Scientist: A phenylalanine on a short helix sits in this site on a cold shock domain-containing protein from Rhodococcus. The binder is a nanobody, numbered sequentially rather than by an antibody scheme.

The target sequence is: MTSRGVVRLWHREDGWGVLECAETPGGCWVHFSEVEVPGFRALDPGQQVDFEWQRSSGLVEGLVFVASQVRPVSAD

The starting nanobody is: EVQLVESGGGLVQPGGSLTLSCAASGFTVSGNGSAWYRQAPGKKRELVAGIDSKDELQYMDSVKGRFTISRDNAKNSVYLQMNSLRAEDTAVYYCATLLRRDGLVELVWGQGTLVTVSS

Computed backbone of the complex, before any changes:
């Protein structure tokens, strides 16, 4: 199921970040390999994104939600 | 059961080369994103290089031009070719794969392999 969120933070050195979304309270962890952008896979705080998510069995950086297929929202 | 096993670490002189291997079992590396990380003593683990599900590569600036990540689907393995090694490359190197299957997402890590660059 696709949700829409906003990038809370991105750690370029570690290749991961956190998305804010009401459907993933506490934050949703995103790995760079799930970021669907051309070139270097990274996001910027404040970017609006569409994404899928699933619950993980353990904590990932203190979070229980893990994103996949993360796509910046196109202005057009 | 899923597993990643790194190998190829060792002691090497500055300017030398090493090839690290990461063999997967219990799942295929094809179609999943993989990356190499490293952790030097007293430092945070940091990303080194990544390869996504579509074979697009990325490198951190500290290794660009010296390291090459690759994936061999026939051998179900991910590699890191390290050239022009420097003392600052000394670290335990880990491979990781973001595995998607059966409606779950799991970050799978290897045990690590030590690379020491010392004269």
């Amino acid at each position: 199921m696709t949700s829409r969120g906003v990038v809370r933070l991105w750690h370029r050195e570690d290749g991961w970040g956190v998305l804010e979304c009401a459907e993933t309270p506490g934050g949703c962890w995103v790995h760079f390999s799930e970021v669907e952008v051309p070139g270097f896979r990274a996001l910027d705080p404040g970017q609006q994104v569409d994404f899928e998510w699933q619950r993980s069995s353990g904590l990932v950086e203190g979070l229980v939600f893990v994103a996949s297929q993360v796509r910046p929202v196109s202005a057009d | 059961e899923v597993q990643l096993v790194e190998s190829g670490g060792g002691l090497v002189q500055p300017g030398g080369s090493l090839t690290l291997s990461c063999a997967a079992s219990g799942f295929t590396v094809s179609g999943n994103g993989s990356a190499w990380y490293r952790q030097a003593p007293g430092k945070k683990r940091e990303l080194v290089a990544g390869i996504d599900s579509k074979d697009e590569l990325q490198y951190m600036d500290s290794v660009k031009g010296r390291f090459t990540i690759s994936r061999d689907n026939a051998k179900n393995s991910v590699y890191l070719q390290m050239n022009s090694l420097r003392a600052e490359d000394t670290a335990v190197y880990y491979c990781a794969t973001l595995l998607r299957r059966d409606g779950l997402v799991e970050l799978v890590w290897g045990q690590g392999t030590l690379v020491t660059v010392s004269s």

Where do they meet?

Colleague: The structures and every shift in binding are predictions, not measurements. Binder A35, L47 and Q58 surround that phenylalanine, target F32. Binder Y37 and L47 hydrogen-bond to the backbone of target D14 and E13, while CDR2's D52 and E56 pair with target R41. CDR3 lies across target W29, H31 and V66.

Scientist: The first round is N32Q/S53A/D102G, one mutation per CDR, all at positions without lasting target contact. Will it let the binder engage more strongly?

Colleague: No, about as strongly, by prediction. The new residues make no lasting contact either, which probably explains it. The starting design remains the current lead.

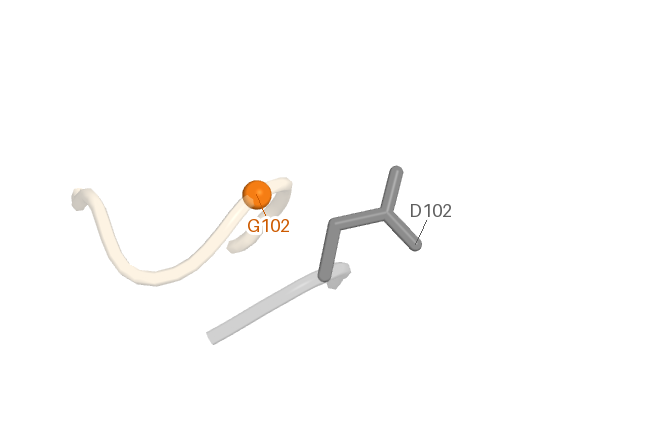
Binder D102G, with no target residue near enough to draw; close-ups show old side chains gray, new ones orange and target residues blue. In every panel, a dashed line is a polar contact in that particular model; the text counts only contacts that most of the models share.

Scientist: Binder G33 in CDR1 grazes target S33, while G50 and Y59 in CDR2 graze target F32 and F40. What happens to binding with G33Q/G50F/Y59M?

Colleague: It is predicted to go down, and no reliable complex emerges. Replacing two glycines with large residues may crowd the target's helix, but no single mutation can be blamed.

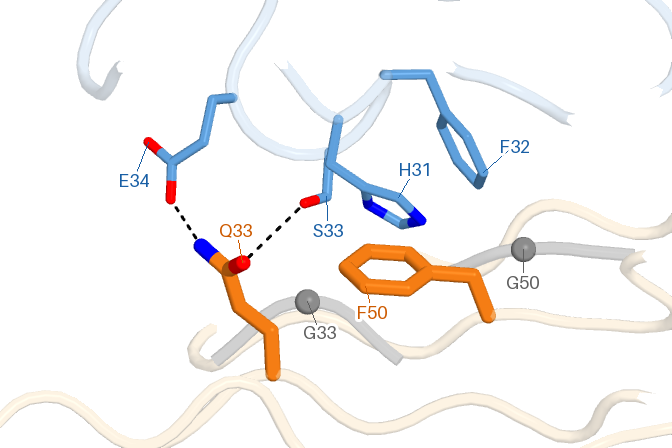
Binder G33Q/G50F with target H31, F32, S33 and E34.

Scientist: How does G33R/E56H/G103D affect recognition? It changes G33 again, the glutamate paired with target R41, and a CDR3 glycine that brushes target Q54.

Colleague: Predicted recognition looks essentially the same, so the current lead stays. Binder R33 forms a salt bridge with target E34 and a hydrogen bond to target S33's backbone. Binder H56 hydrogen-bonds to target R41, but that salt bridge is gone. Gain and loss may cancel.

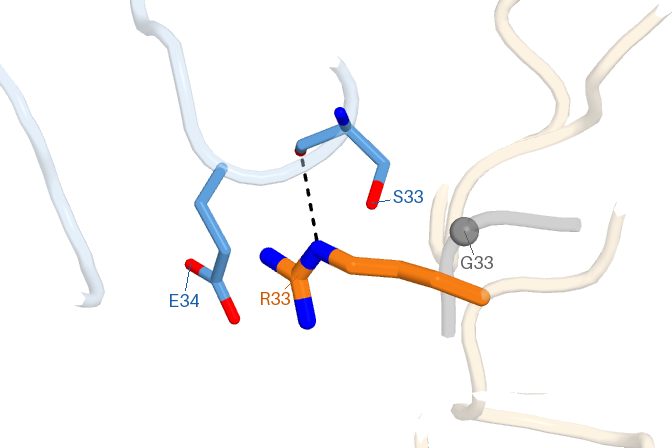
Binder G33R with target S33 and E34.

Scientist: Binder Q58 lies against target F32, F40 and R41, hydrogen-bonding to the arginine's backbone, and CDR3's V105 rests on target Q54 and V66. Is binding impaired by G33Q/Q58I/V105T?

Colleague: Yes, it is predicted to be impaired, with no dependable placement. Isoleucine cannot make the glutamine's hydrogen bond, and threonine brings a hydroxyl to a partly nonpolar contact. Either could matter, as could G33Q.

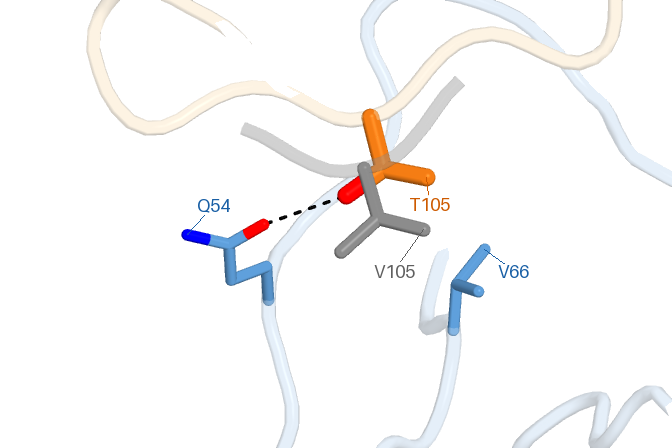
Binder V105T with target Q54 and V66.

Scientist: Does G103P alone, at the glycine brushing target Q54, strengthen binding?

Colleague: Yes, it strengthens predicted binding and becomes the current lead. Binder P103 settles against target S57, and their backbones hydrogen-bond. Binder V105 also gains contact with target S56, and binder L107 with target H31. Proline restricts the backbone, so it plausibly holds CDR3 in a shape that fits this target loop.

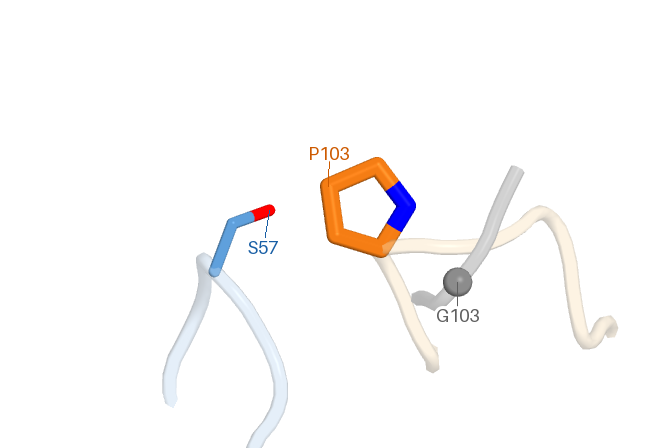
Binder G103P with target S57, the old binder laid onto the new pose.

Scientist: Binder L107 now covers target W29 and H31, while binder G50 and D102 skim target F32 and Q54. Would G50D/D102N/L107V be expected to bind less well than the current lead?

Colleague: Yes, far weaker binding is predicted, without a credible pose. Aspartate may bury a charge beside target F32, and valine may be too short to cover the two rings.

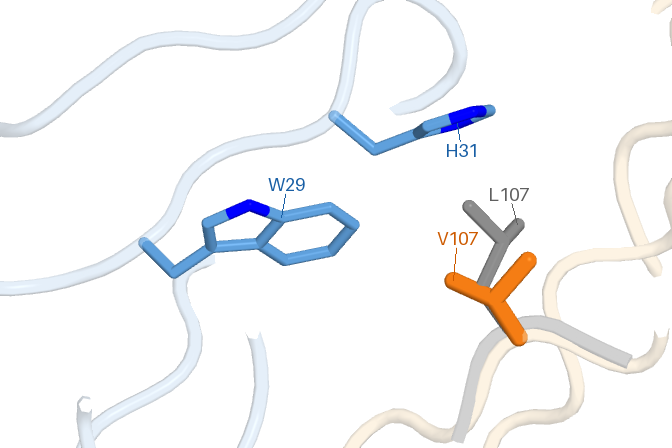
Binder L107V with target W29 and H31, the variant laid onto the earlier pose.

Scientist: Will L107Q, changing only that CDR3 leucine over target W29 and H31, let the binder engage more strongly?

Colleague: No, less strongly in the prediction. Binder Q107 keeps target W29 but loses H31. Binder Y37 and P103 also lose their hydrogen bonds to target D14 and S57. New contacts, including a salt bridge from binder R45 to target E61, apparently do not compensate.

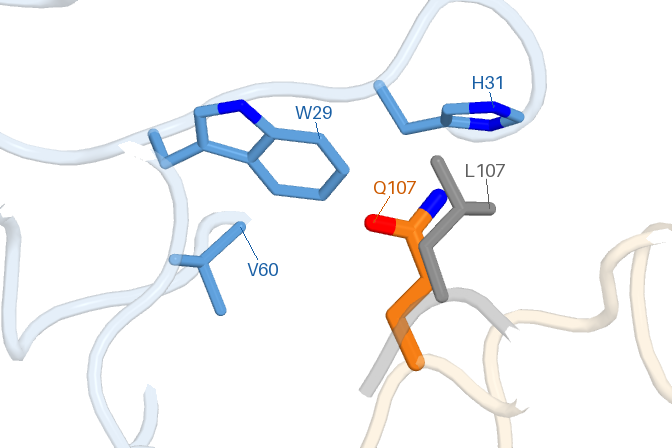
Binder L107Q with target W29, H31 and V60.

Scientist: What happens to binding with G33A/E106R/L107Q? Besides that leucine, it changes the glycine near target S33 and a CDR3 glutamate with no stable target contact.

Colleague: It is predicted to go up a great deal, and this becomes the current lead. Binder A33 only grazes target H31 and S33, R106 has no steady partner, and Q107 rests on target W29. Binder R100 gains packing against target E34. These contacts hardly explain so large a gain. Since L107Q alone fares worse, G33A, E106R or the combination presumably accounts for it.

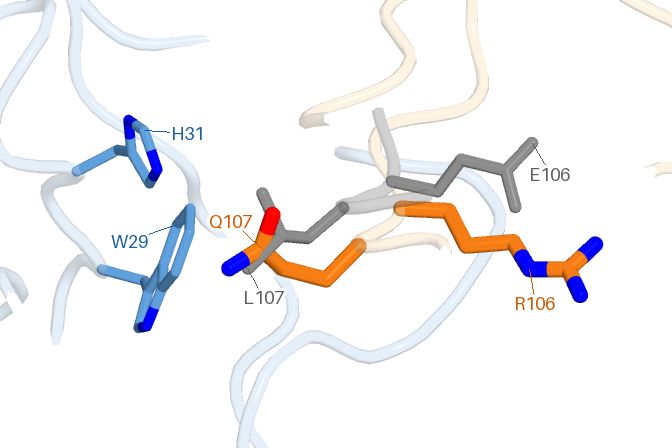
Binder E106R/L107Q with target W29 and H31.

Scientist: Help me understand how S34G/L98V/V105I affects recognition. CDR1's S34 brushes target F32, and CDR3's L98 covers target W29 and H31. Binder V105 meets target Q54, S56 and V66, its backbone hydrogen-bonding to that serine.

Colleague: Predicted recognition suffers. All those contacts persist, and binder D102 adds a hydrogen bond to target Q54, so the contacts do not explain the loss. The altered nonpolar shapes may fit less snugly.

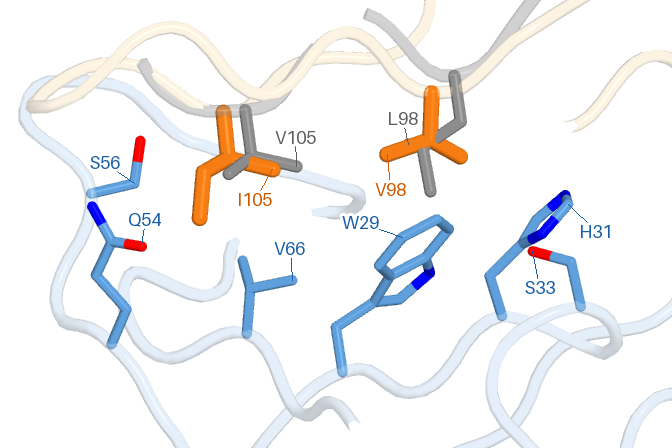
Binder L98V/V105I with target W29, H31, S33, Q54, S56 and V66.

Scientist: Is binding impaired by L98S/P103E/V105N? It replaces the same leucine and valine, plus the proline against target S57.

Colleague: Yes, severe impairment is predicted, and the binder finds no convincing position. Making all three polar probably strips CDR3 of both its nonpolar contacts and its backbone restraint.

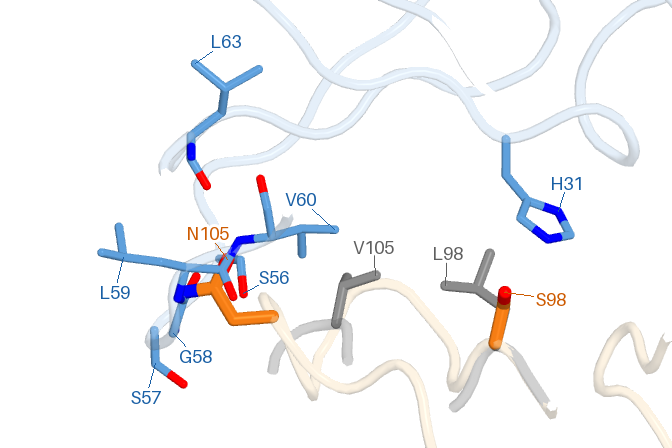
Binder L98S/V105N with target H31, S56, S57, G58, L59, V60 and L63, the variant laid onto the earlier pose.

Scientist: CDR2's L57 has no regular partner, binder P103 holds target S57, and binder Q107 touches target W29. Does L57P/P103G/Q107E strengthen binding?

Colleague: No, computed binding gets much weaker. Binder P57 stays clear and E107 still meets target W29, but binder G103 merely skims target Q54 and R55. Binder V105 trades target S56 for a backbone bond with S57, and binder L104 moves against target R55 and S57. Removing P103 plausibly loosens CDR3, though the other mutations may contribute.

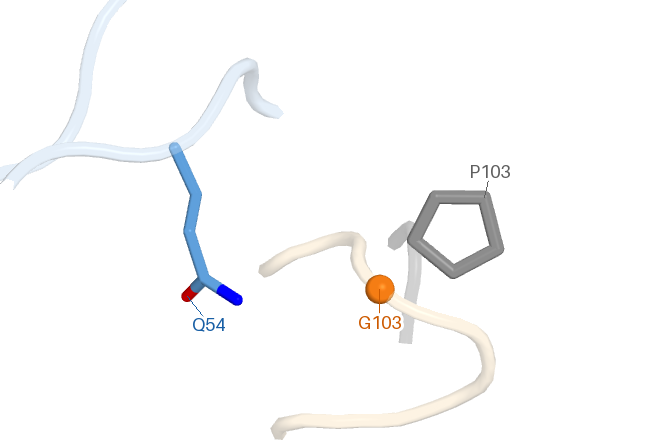
Binder P103G with target Q54, the old binder laid onto the new pose.

Scientist: Would Y59L/V105K/Q107H be expected to bind less well than the current lead? The tyrosine grazes target F40, the valine sits on target Q54, S56 and V66, and the glutamine on target W29.

Colleague: Yes, much weaker binding is predicted. Binder L59 still grazes target F40, and H107 adds a hydrogen bond to target H31. However, binder K105 now lies on target W29, V60 and V66, and binder P103 and R100 lose their bonds to the backbone of target S57 and A67. A long, charged lysine in the valine's place may displace CDR3.

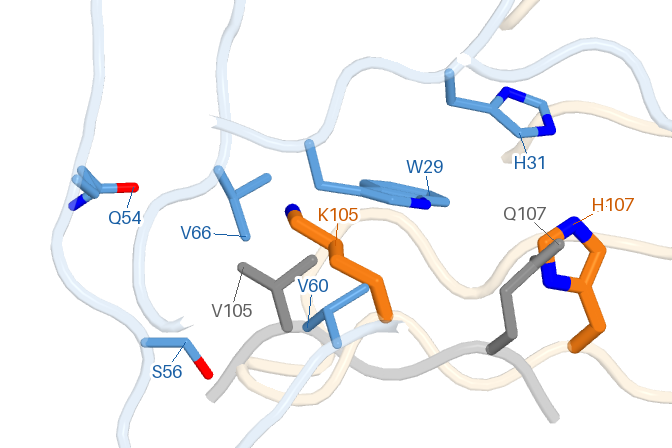
Binder V105K/Q107H with target W29, H31, Q54, S56, V60 and V66.

Scientist: Will L98E alone, at the leucine covering target W29 and H31, let the binder engage more strongly?

Colleague: No, it is expected to engage less strongly. Binder E98 still touches both rings, but its negative charge sits close to target E34. Repulsion is a likely cost, along with partly shielding a carboxylate from water.

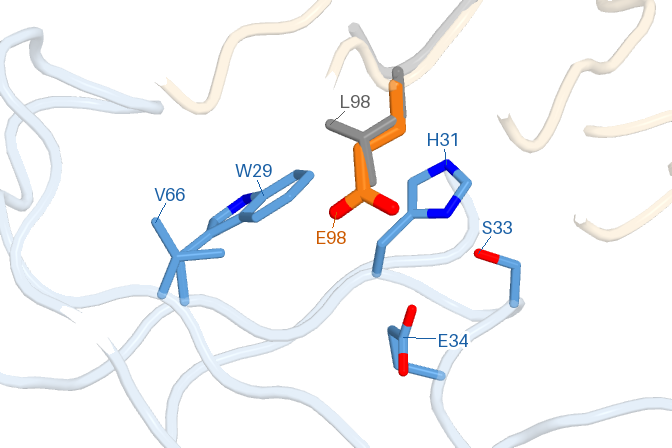
Binder L98E with target W29, H31, S33, E34 and V66.

Scientist: What happens to binding with G50Y alone, at the CDR2 glycine that just reaches target F32?

Colleague: It is expected to go down sharply, leaving no trustworthy pose. Glycine's lack of a side chain probably leaves room for the target's ring, which also fits the rounds containing G50F and G50D. A faint contact need not mean there is space to fill.

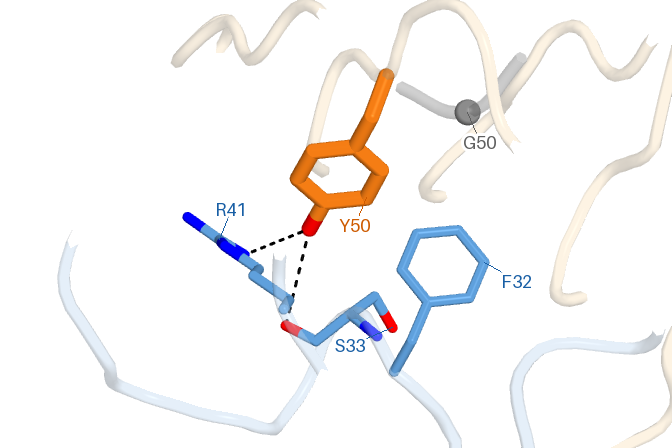
Binder G50Y with target F32, S33 and R41.

Scientist: I wonder how E56Q/L57P/R100K affects recognition. Binder E56 now only brushes target R41, and L57 has no steady partner. CDR3's R100 lies against target E34, forms a salt bridge with it, and hydrogen-bonds to target A67's backbone.

Colleague: Predicted recognition improves, making this the current lead. Binder K100 keeps only the salt bridge, Q56 still brushes target R41, and P57 stays clear. Binder M60 gains contact with target F40 as binder L47 leaves target F32. The contacts offer no clear cause, and no mutation is isolated. The result does suggest that L57P is not the main problem in L57P/P103G/Q107E.

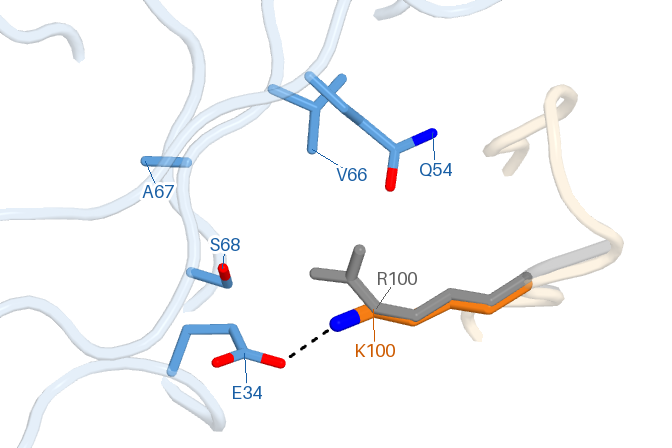
Binder R100K with target E34, Q54, V66, A67 and S68.

Scientist: Is binding impaired by G50F/Q58M/P103H? These are the glycine beside target F32, the glutamine spanning target F32, F40 and R41, and the proline on target S57.

Colleague: Yes, heavily, by prediction, with no reliable arrangement. Crowding at binder position 50 is again plausible. Methionine also lacks glutamine's hydrogen-bonding amide, and histidine lacks proline's rigidity.

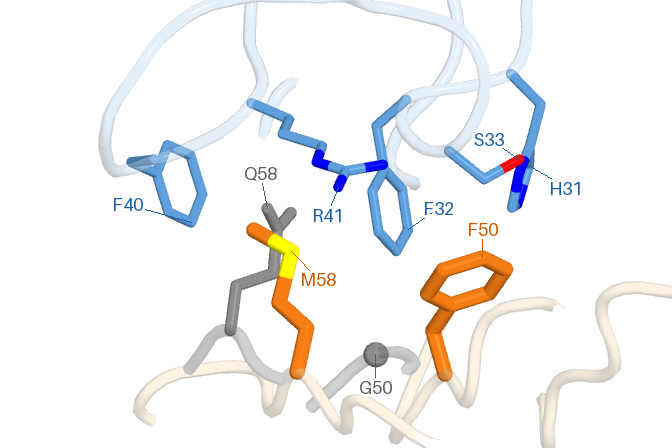
Binder G50F/Q58M with target H31, F32, S33, F40 and R41.

Scientist: Does G50F/L98N/Q107K strengthen binding? Alongside that glycine, it changes the leucine on target W29 and H31, and the glutamine now just skimming both.

Colleague: No, modelled binding gets far weaker, and the placement is uncertain. A ring at binder position 50 might be enough, judging by G50Y, and asparagine probably covers the target's rings poorly. The lysine's part cannot be separated.

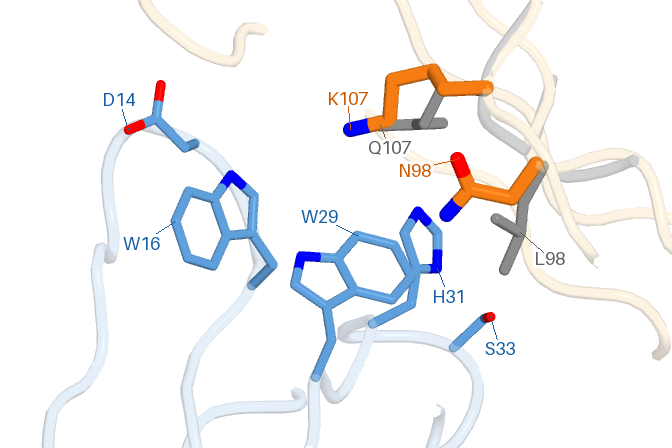
Binder L98N/Q107K with target D14, W16, W29, H31 and S33, the variant laid onto the earlier pose.

Scientist: Which design comes out best overall?

Colleague: The one carrying G33A/E56Q/L57P/R100K/G103P/E106R/L107Q. It is predicted to bind far better than the start, with a confidently modelled interface.

Its sequence is: EVQLVESGGGLVQPGGSLTLSCAASGFTVSGNASAWYRQAPGKKRELVAGIDSKDQPQYMDSVKGRFTISRDNAKNSVYLQMNSLRAEDTAVYYCATLLKRDPLVRQVWGQGTLVTVSS

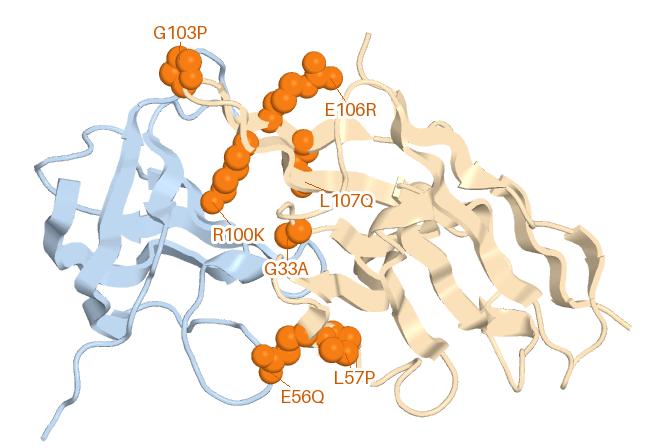
The final complex, target pale blue and binder pale orange, with side chains that differ from the start as orange spheres.

Scientist: So what does this target want from a binder?

Colleague: The predictions favor room for target F32, with glycine at binder position 50 and binder A35 and Q58 against the ring. Around it, binder D52 pairs with target R41, binder M60 meets target F40, and framework Y37 and L47 hydrogen-bond to the backbone of target D14 and E13. Those four and A35 are never varied, so their value is inferred from contacts alone.

In CDR3, the predictions favor leucine at 98 over target W29 and H31, a positive residue at 100 facing target E34, proline at 103 against target S57, and a compact valine at 105 on target S56 and V66. G33A/E106R/L107Q and E56Q/L57P/R100K are supported only as sets, and L107Q alone lowers predicted binding. The predictions argue against bulk at binder position 50 and negative charge at 98, and, less directly, against removing the proline at 103 or putting polar or charged side chains at 105.